# Side-chain swaps in a nanobody against a Micromonosporaceae plasmid activator

The nanobody covers a patch of β-strands and adjoining loops on the plasmid replication, integration and excision activator from Micromonosporaceae. This surface mixes aromatic and aliphatic side chains with charged ones. All structures and binding effects described here, however plausible, are computed rather than measured.

Target sequence: MGRLLLDTSKVSYEVAVNPVPKLDQSGQQKFDRETKQPMWAVQLYALSEGSAEVINVTVVSPVMPAVAVRQPVVPMDLEALPWVNDRDGKVRSGVAFRASALTAMETAGV

Starting nanobody: DVQLVESGGGLVQPGGSLRLSCAASGFTSSIHYMGWFRQAPGKEREFIGAIDLKIDHTFYAVSVKGRFTISRDNSKNTLYLQMNSLRPEDTAVYYCAATTNPYSVSESSFDYWGQGTLVTVSS

Structure prediction before any mutation:
Amino acid sequence: MGRLLLDTSKVSYEVAVNPVPKLDQSGQQKFDRETKQPMWAVQLYALSEGSAEVINVTVVSPVMPAVAVRQPVVPMDLEALPWVNDRDGKVRSGVAFRASALTAMETAGV
Amino acid sequence: DVQLVESGGGLVQPGGSLRLSCAASGFTSSIHYMGWFRQAPGKEREFIGAIDLKIDHTFYAVSVKGRFTISRDNSKNTLYLQMNSLRPEDTAVYYCAATTNPYSVSESSFDYWGQGTLVTVSS
């Protein structure tokens, strides 16, 4: 399954867990193979007209996103990556999320 | 056993306000989210908002943000929903719910539900 680019224009996002380095099995920060940039793990609430989701987003960016818990943000280039793992007859599935940045939302007068 | 009881529903005019209460009993420290859902006749139940009890943070569906406010009284184990600027489309049965699951706030993730309280917004 390929990567699915998501339309973020009707969803509001808020930081649920502060960004941290995304670590490999040895405890070292992971880097994206294509861009060579470090990976950061962050948890967001994704809020819609009558629904909410908790999503774990990998941010691929040269620096840690400068955002914190409770902050409204816009994830840039947000993608969904569905995955399936079949190991010893035990099937697990889920969706990974990736973004190139998290930007703080400016307060609008609306 | 966790039990949730909503109260405060009733008839209110458009533009009016109403406060709902959710009294919790049998509460355990493992509850991660408490929140409010609503269901209008013939519609699916929809998320209104919730509080993350571990960090004391409220968040809301886009449809109600700015009009509805969630708060709690820790001494009474009570969750509140303050509803302002009510519209006819806010007419629904309102449910309080709770979950131990830190990874989801979807309807199916909520383990504990109240019986609901009816709110009617009509002139």
């Amino acid at each position: 399954m390929g990567r699915l680019l998501l339309d973020t224009s009707k969803v509001s996002y808020e930081v649920a867990v502060n960004p941290v380095p995304k670590l490999d099995q040895s405890g070292q920060q992971k880097f994206d193979r294509e861009t060579k940039q470090p990976m950061w793990a962050v948890q967001l609430y994704a809020l819609s007209e009558g629904s909410a989701e908790v999503i774990n987003v990998t941010v691929v960016s040269p620096v840690m996103p400068a955002v914190a818990v409770r902050q409204p943000v816009v994830p840039m280039d947000l993608e969904a990556l569905p995955w399936v793992n079949d190991r010893d007859g035990k099937v697990r599935s889920g969706v990974a999320f990736r973004a190139s940045a998290l930007t703080a939302m400016e307060t609008a007068g609306v | 056993d966790v039990q949730l009881v909503e109260s405060g529903g009733g008839l209110v005019q458009p533009g009016g306000s109403l406060r709902l209460s959710c009294a919790a009993s049998g509460f355990t420290s493992s509850i991660h989210y408490m929140g409010w859902f609503r269901q209008a006749p013939g519609k699916e139940r929809e998320f209104i908002g919730a509080i993350d009890l571990k960090i004391d943070h409220t968040f809301y569906a886009v449809s109600v943000k700015g009009r509805f406010t969630i708060s709690r009284d820790n001494s009474k184990n009570t969750l509140y929903l303050q509803m302002n600027s009510l519209r006819p489309e806010d007419t629904a049965v309102y449910y309080c719910a709770a979950t131990t699951n830190p990874y989801s706030v979807s309807e199916s993730s909520f383990d504990y539900w109240g019986q609901g309280t009816l709110v009617t917004v009509s002139s």

Numbering is sequential along each chain and follows no antibody scheme. Initially, binder Tyr33, Asp52 and Phe59 gather around target Tyr45, the framework hydrogen-bonds to the target's Ser48–Gly50 backbone, and CDR3 Val105 rests on the following strand. Each design is built from, and compared with, the best design so far.

## Tyrosine 33 to leucine, aspartate 56 to proline

The calculation strongly disfavors this pair and finds no reliable binding pose. CDR1 Tyr33 originally lies against target Tyr45, while CDR2 Asp56 only grazes target Arg70. Either the loss of aromatic packing or proline's constraint on the loop could be responsible.

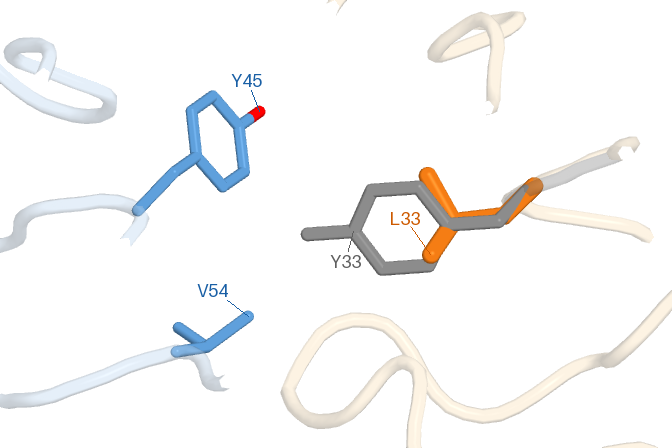
Tyrosine 33 to leucine, overlaid on the earlier pose near target Tyr45 and Val54, with the old side chain gray, the new one orange and target residues blue. Throughout, dashed lines are the polar contacts of just the one model drawn; the text counts only contacts that most of the models share.

## Phenylalanine 59 to leucine, valine 105 to tyrosine

Predicted binding is greatly reduced, and the nanobody's placement becomes uncertain. Before the swaps, CDR2 Phe59 covers target Tyr45 and Leu47, and binder Val105 sits on target Ala52, Glu53 and Val54. Shrinking one side chain and enlarging the other may spoil either fit.

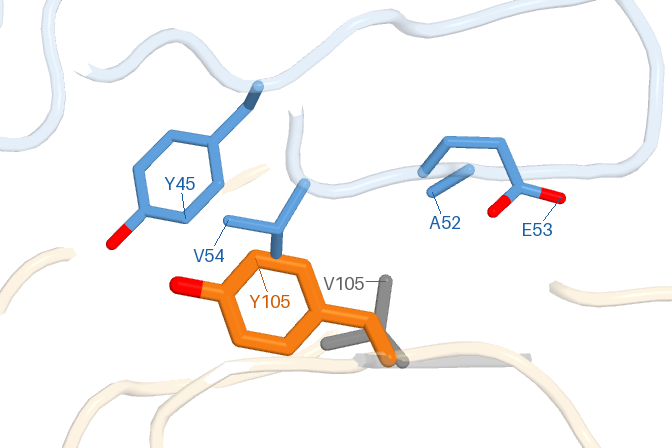
Valine 105 to tyrosine, overlaid on the earlier pose near target Ala52, Glu53 and Val54.

## Histidine 57 to tyrosine, phenylalanine 59 to leucine

This design is less likely to bind, by the model. In CDR2, Tyr57 keeps histidine's hydrogen bond to target Glu14 and contact with Arg70, adding packing against Glu14 and Tyr45 and a hydrogen bond to the Arg70 backbone. Binder Asp56 gains a backbone hydrogen bond to Arg70, and Leu59 still meets target Tyr45 and Leu47. These contacts do not explain the decline.

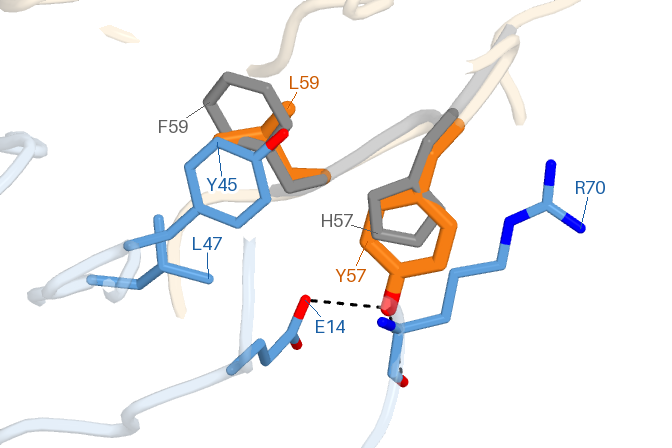
Histidine 57 to tyrosine and phenylalanine 59 to leucine, with target Glu14, Tyr45, Leu47 and Arg70.

## Histidine 57 to tryptophan, serine 106 to tyrosine

These swaps are expected to hurt badly, leaving no dependable pose. Tryptophan may be too bulky where histidine meets target Glu14 and Arg70. CDR3 Ser106 only brushes target Ala52, but tyrosine could cause crowding there too.

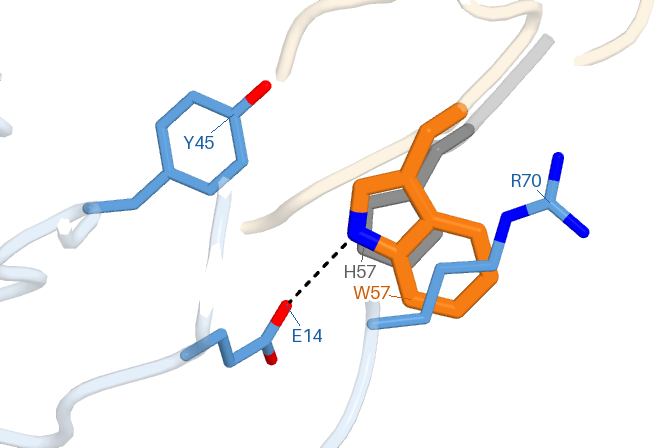
Histidine 57 to tryptophan, beside target Glu14, Tyr45 and Arg70.

## Isoleucine 55 to tyrosine, phenylalanine 59 to valine

The combination is predicted to be very harmful, and no convincing complex emerges. CDR2 Ile55 hydrogen-bonds to target Arg70 through its backbone, which tyrosine could in principle also do. Valine may be too short to replace the ring covering target Tyr45 and Leu47.

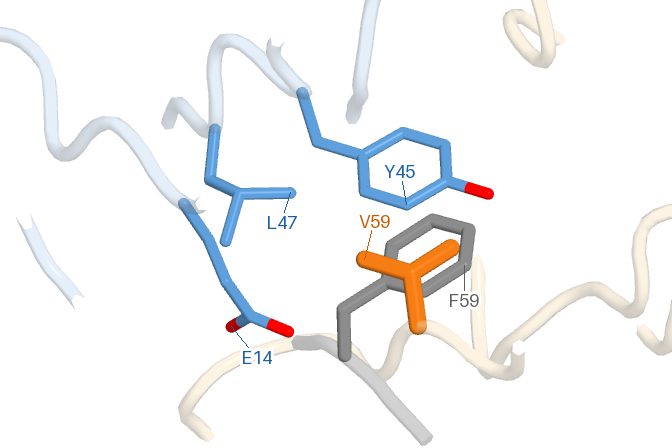
Phenylalanine 59 to valine, near target Tyr45 and Leu47.

## Valine 105 to tyrosine, serine 106 to valine

By the model, binding is far less likely, with no settled pose. Both swaps add bulk where CDR3 meets the target strand from Ala52 to Val54. Tyr105 again accompanies a large loss, suggesting limited room, although it is not tested alone.

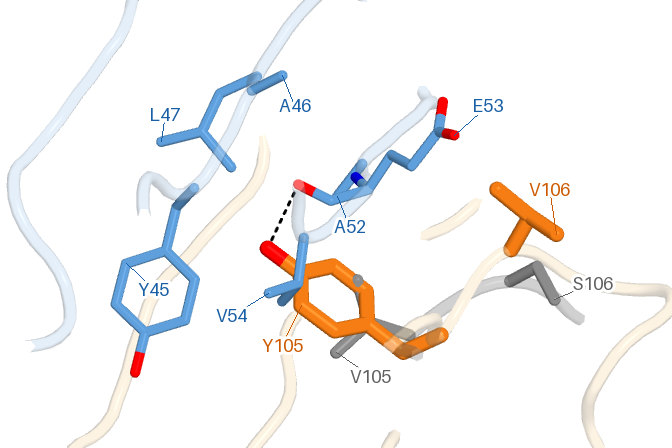
Valine 105 to tyrosine and serine 106 to valine, by target Ala52, Glu53 and Val54.

## Threonine 58 to proline, glutamate 107 to arginine

Predicted binding is essentially unchanged, and the swaps are not kept. CDR2 position 58 loses a marginal contact with target Glu14, and CDR3 position 107 has no lasting contact before or after. Their peripheral roles probably explain the tolerance.

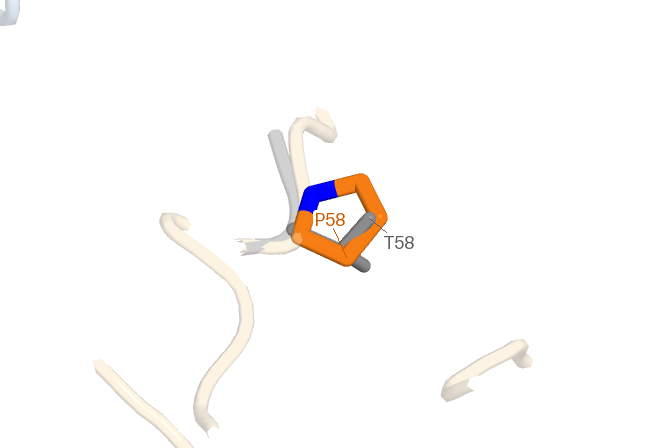
Threonine 58 to proline, with no target residue near enough to draw.

## Phenylalanine 59 to tryptophan, proline 102 to leucine

This pair is heavily disfavored by the calculation, which cannot place the nanobody reliably. The larger ring may not fit against target Tyr45 and Leu47. Binder Pro102 scarcely reaches target Val54 but could help shape CDR3.

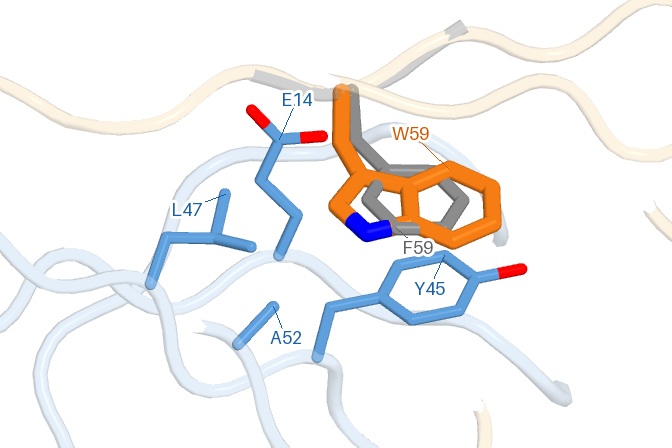
Phenylalanine 59 to tryptophan, overlaid on the earlier pose near target Tyr45 and Leu47.

## Aspartate 56 to glutamine, phenylalanine 59 to tryptophan

Predicted binding falls sharply, and the pose is again unresolved. Binder Asp56 has little contact with target Arg70 to lose, so suspicion falls on the recurring tryptophan over target Tyr45 and Leu47.

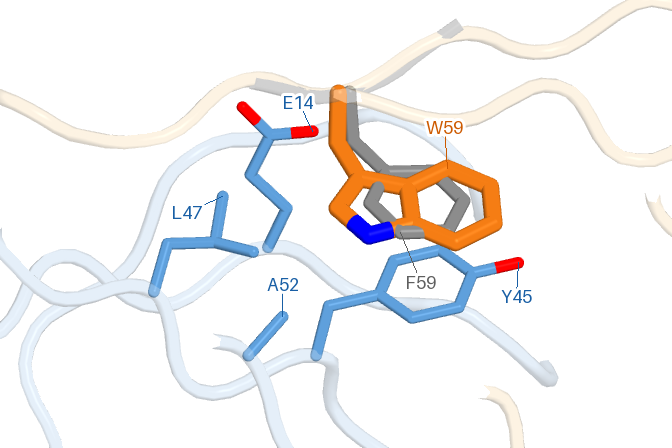
Phenylalanine 59 to tryptophan, superimposed on the earlier pose with target Glu14, Tyr45, Leu47 and Ala52.

## Aspartate 56 to proline, phenylalanine 59 to tyrosine

Together these swaps are expected to hurt severely, and no trustworthy pose remains. Tyrosine's hydroxyl may be poorly accommodated near target Tyr45 and Leu47. However, proline at the lightly contacting position 56 also accompanies an earlier large loss.

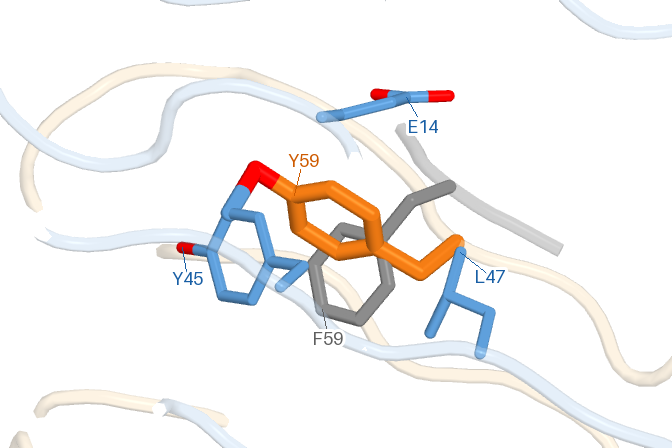
Phenylalanine 59 to tyrosine, beside target Glu14, Tyr45 and Leu47.

## Phenylalanine 59 to tryptophan, serine 104 to tryptophan

The double tryptophan design is much less likely to bind, by the model, and lacks a clear pose. CDR3 Ser104 originally just skims target Val54. Similar losses with three different partner swaps suggest that Trp59 cannot reproduce phenylalanine's packing.

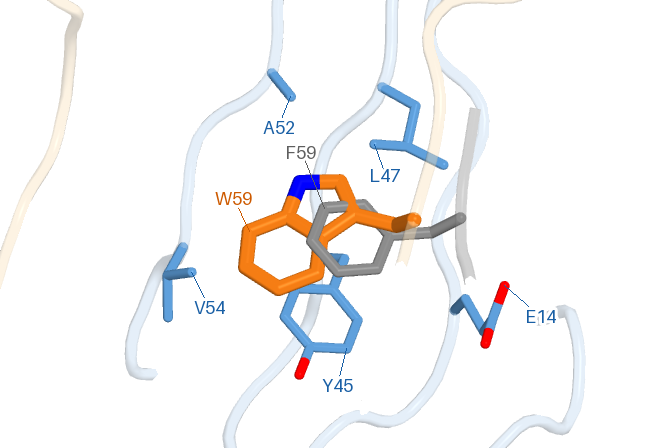
Phenylalanine 59 to tryptophan, among target Tyr45, Leu47, Ala52 and Val54.

## Tyrosine 103 to asparagine, serine 106 to arginine

Predicted binding is improved, and both CDR3 swaps are carried forward. Binder Tyr103 only grazes target Gln43 and Val54, whereas Asn103 hydrogen-bonds to Gln43. Arg106 trades serine's faint contact with target Ala52 for packing and a salt bridge with Glu53, which binder Val105 no longer lies against. Pairing amide with amide and positive charge with negative plausibly explains the gain, though the contributions cannot be separated.

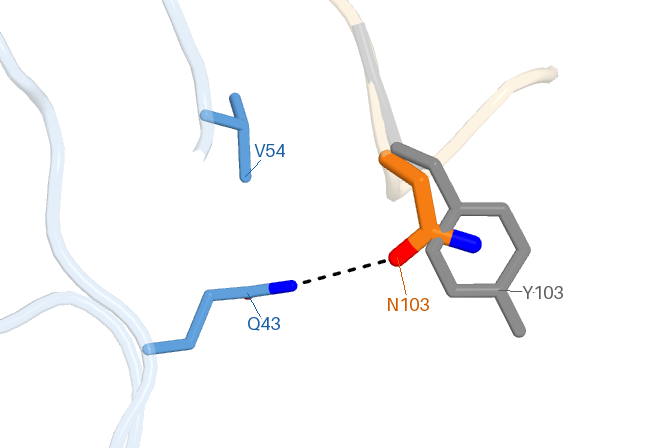
Tyrosine 103 to asparagine, near target Gln43 and Val54.

## Phenylalanine 59 to leucine, arginine 106 to proline

These swaps are predicted to be highly harmful, leaving the complex undefined. Proline cannot form the salt bridge to target Glu53 and may distort CDR3, while leucine offers less surface to target Tyr45 and Leu47.

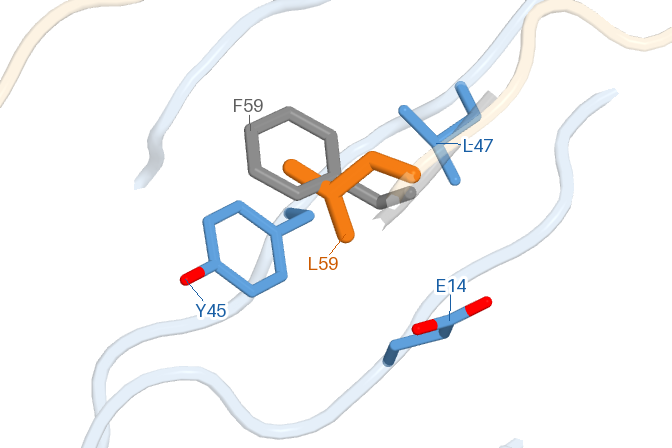
Phenylalanine 59 to leucine, with target Glu14, Tyr45 and Leu47.

## Aspartate 56 to tyrosine, asparagine 103 to glutamine

The pair is predicted to be harmless, but brings no clear gain and is not kept. Binder Tyr56, like aspartate, hardly reaches target Arg70. The longer amide at 103 hydrogen-bonds to target Asn56 instead of Gln43, apparently an even trade.

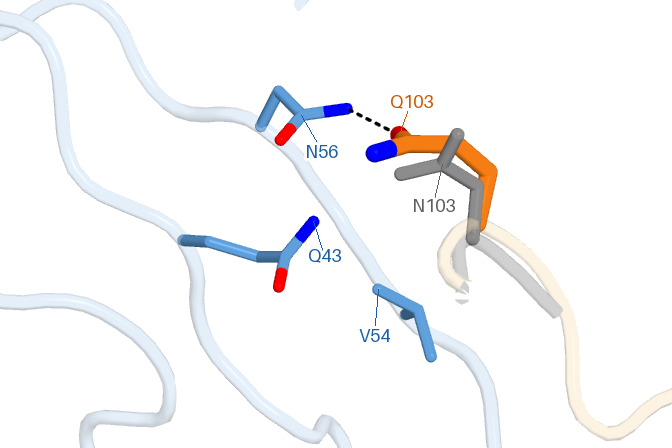
Asparagine 103 to glutamine, beside target Gln43, Val54 and Asn56.

## Histidine 57 to aspartate, serine 104 to proline

The calculation strongly disfavors this design and yields no credible pose. Aspartate puts a negative charge where histidine hydrogen-bonds to target Glu14, probably causing repulsion. Binder Ser104 has minimal contact with target Val54, but proline could reshape CDR3.

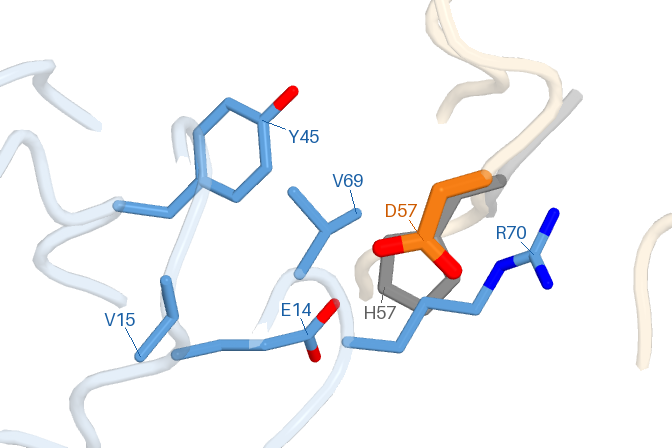
Histidine 57 to aspartate, near target Glu14, Tyr45 and Arg70.

## Aspartate 52 to asparagine, isoleucine 55 to arginine

These CDR2 swaps are expected to help, and both are kept. Asn52 preserves the hydrogen bond to target Tyr45. Arg55 lies against target Val69 and makes a backbone hydrogen bond to Arg70, as isoleucine does in the best design so far. Binder His57 gains packing against Tyr45, so the loop may sit more snugly, but the swapped residues' own contacts do not explain the gain.

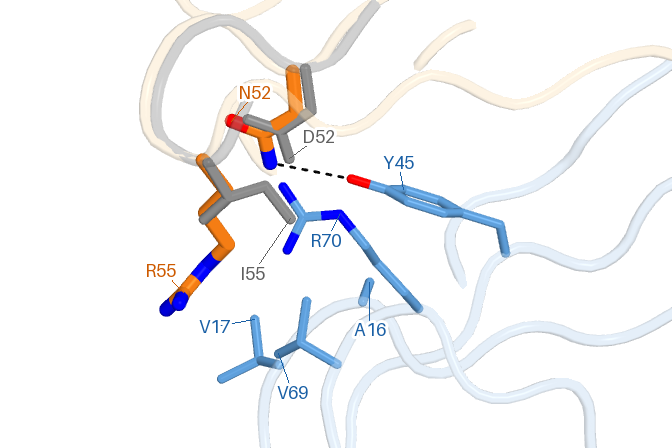
Aspartate 52 to asparagine and isoleucine 55 to arginine, with target Tyr45, Val69 and Arg70.

## The combined swaps and the target's preferences

The best design overall carries Asn52, Arg55, Asn103 and Arg106. Its predicted binding is greatly improved over the start, and its interface is modelled with confidence.

Final nanobody: DVQLVESGGGLVQPGGSLRLSCAASGFTSSIHYMGWFRQAPGKEREFIGAINLKRDHTFYAVSVKGRFTISRDNSKNTLYLQMNSLRPEDTAVYYCAATTNPNSVRESSFDYWGQGTLVTVSS

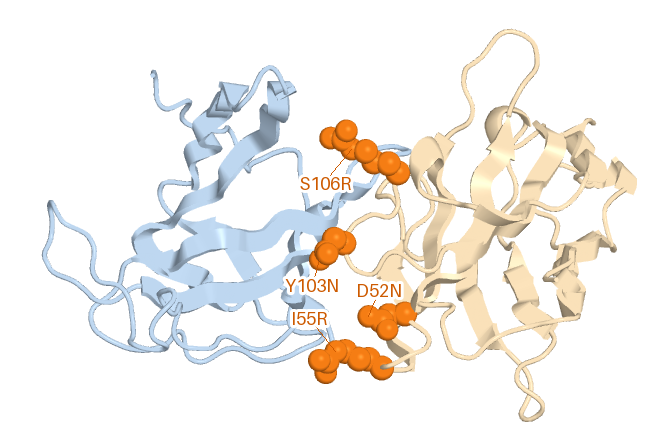
The final complex, with the target pale blue, the binder pale orange and side chains that differ from the start as orange spheres.

The predictions favor a binder that surrounds target Tyr45 with the rings of Tyr33, His57 and Phe59 and a small hydrogen-bonding residue at 52. Binder His57 and Lys65 engage target Glu14, and the backbone at 55 and 56 holds target Arg70. Framework Phe47 and Val62 add backbone hydrogen bonds to target Gly50 and Ser48. In CDR3, the favored pattern is an amide at 103, compact valine at 105 and arginine at 106, facing target Glu53.

Because every swap comes paired, the cautions are inferences. The predictions argue most consistently against replacing binder Phe59. They also disfavor designs with tyrosine at 105, proline at 56, leucine at 33, or a larger ring or negative charge at 57.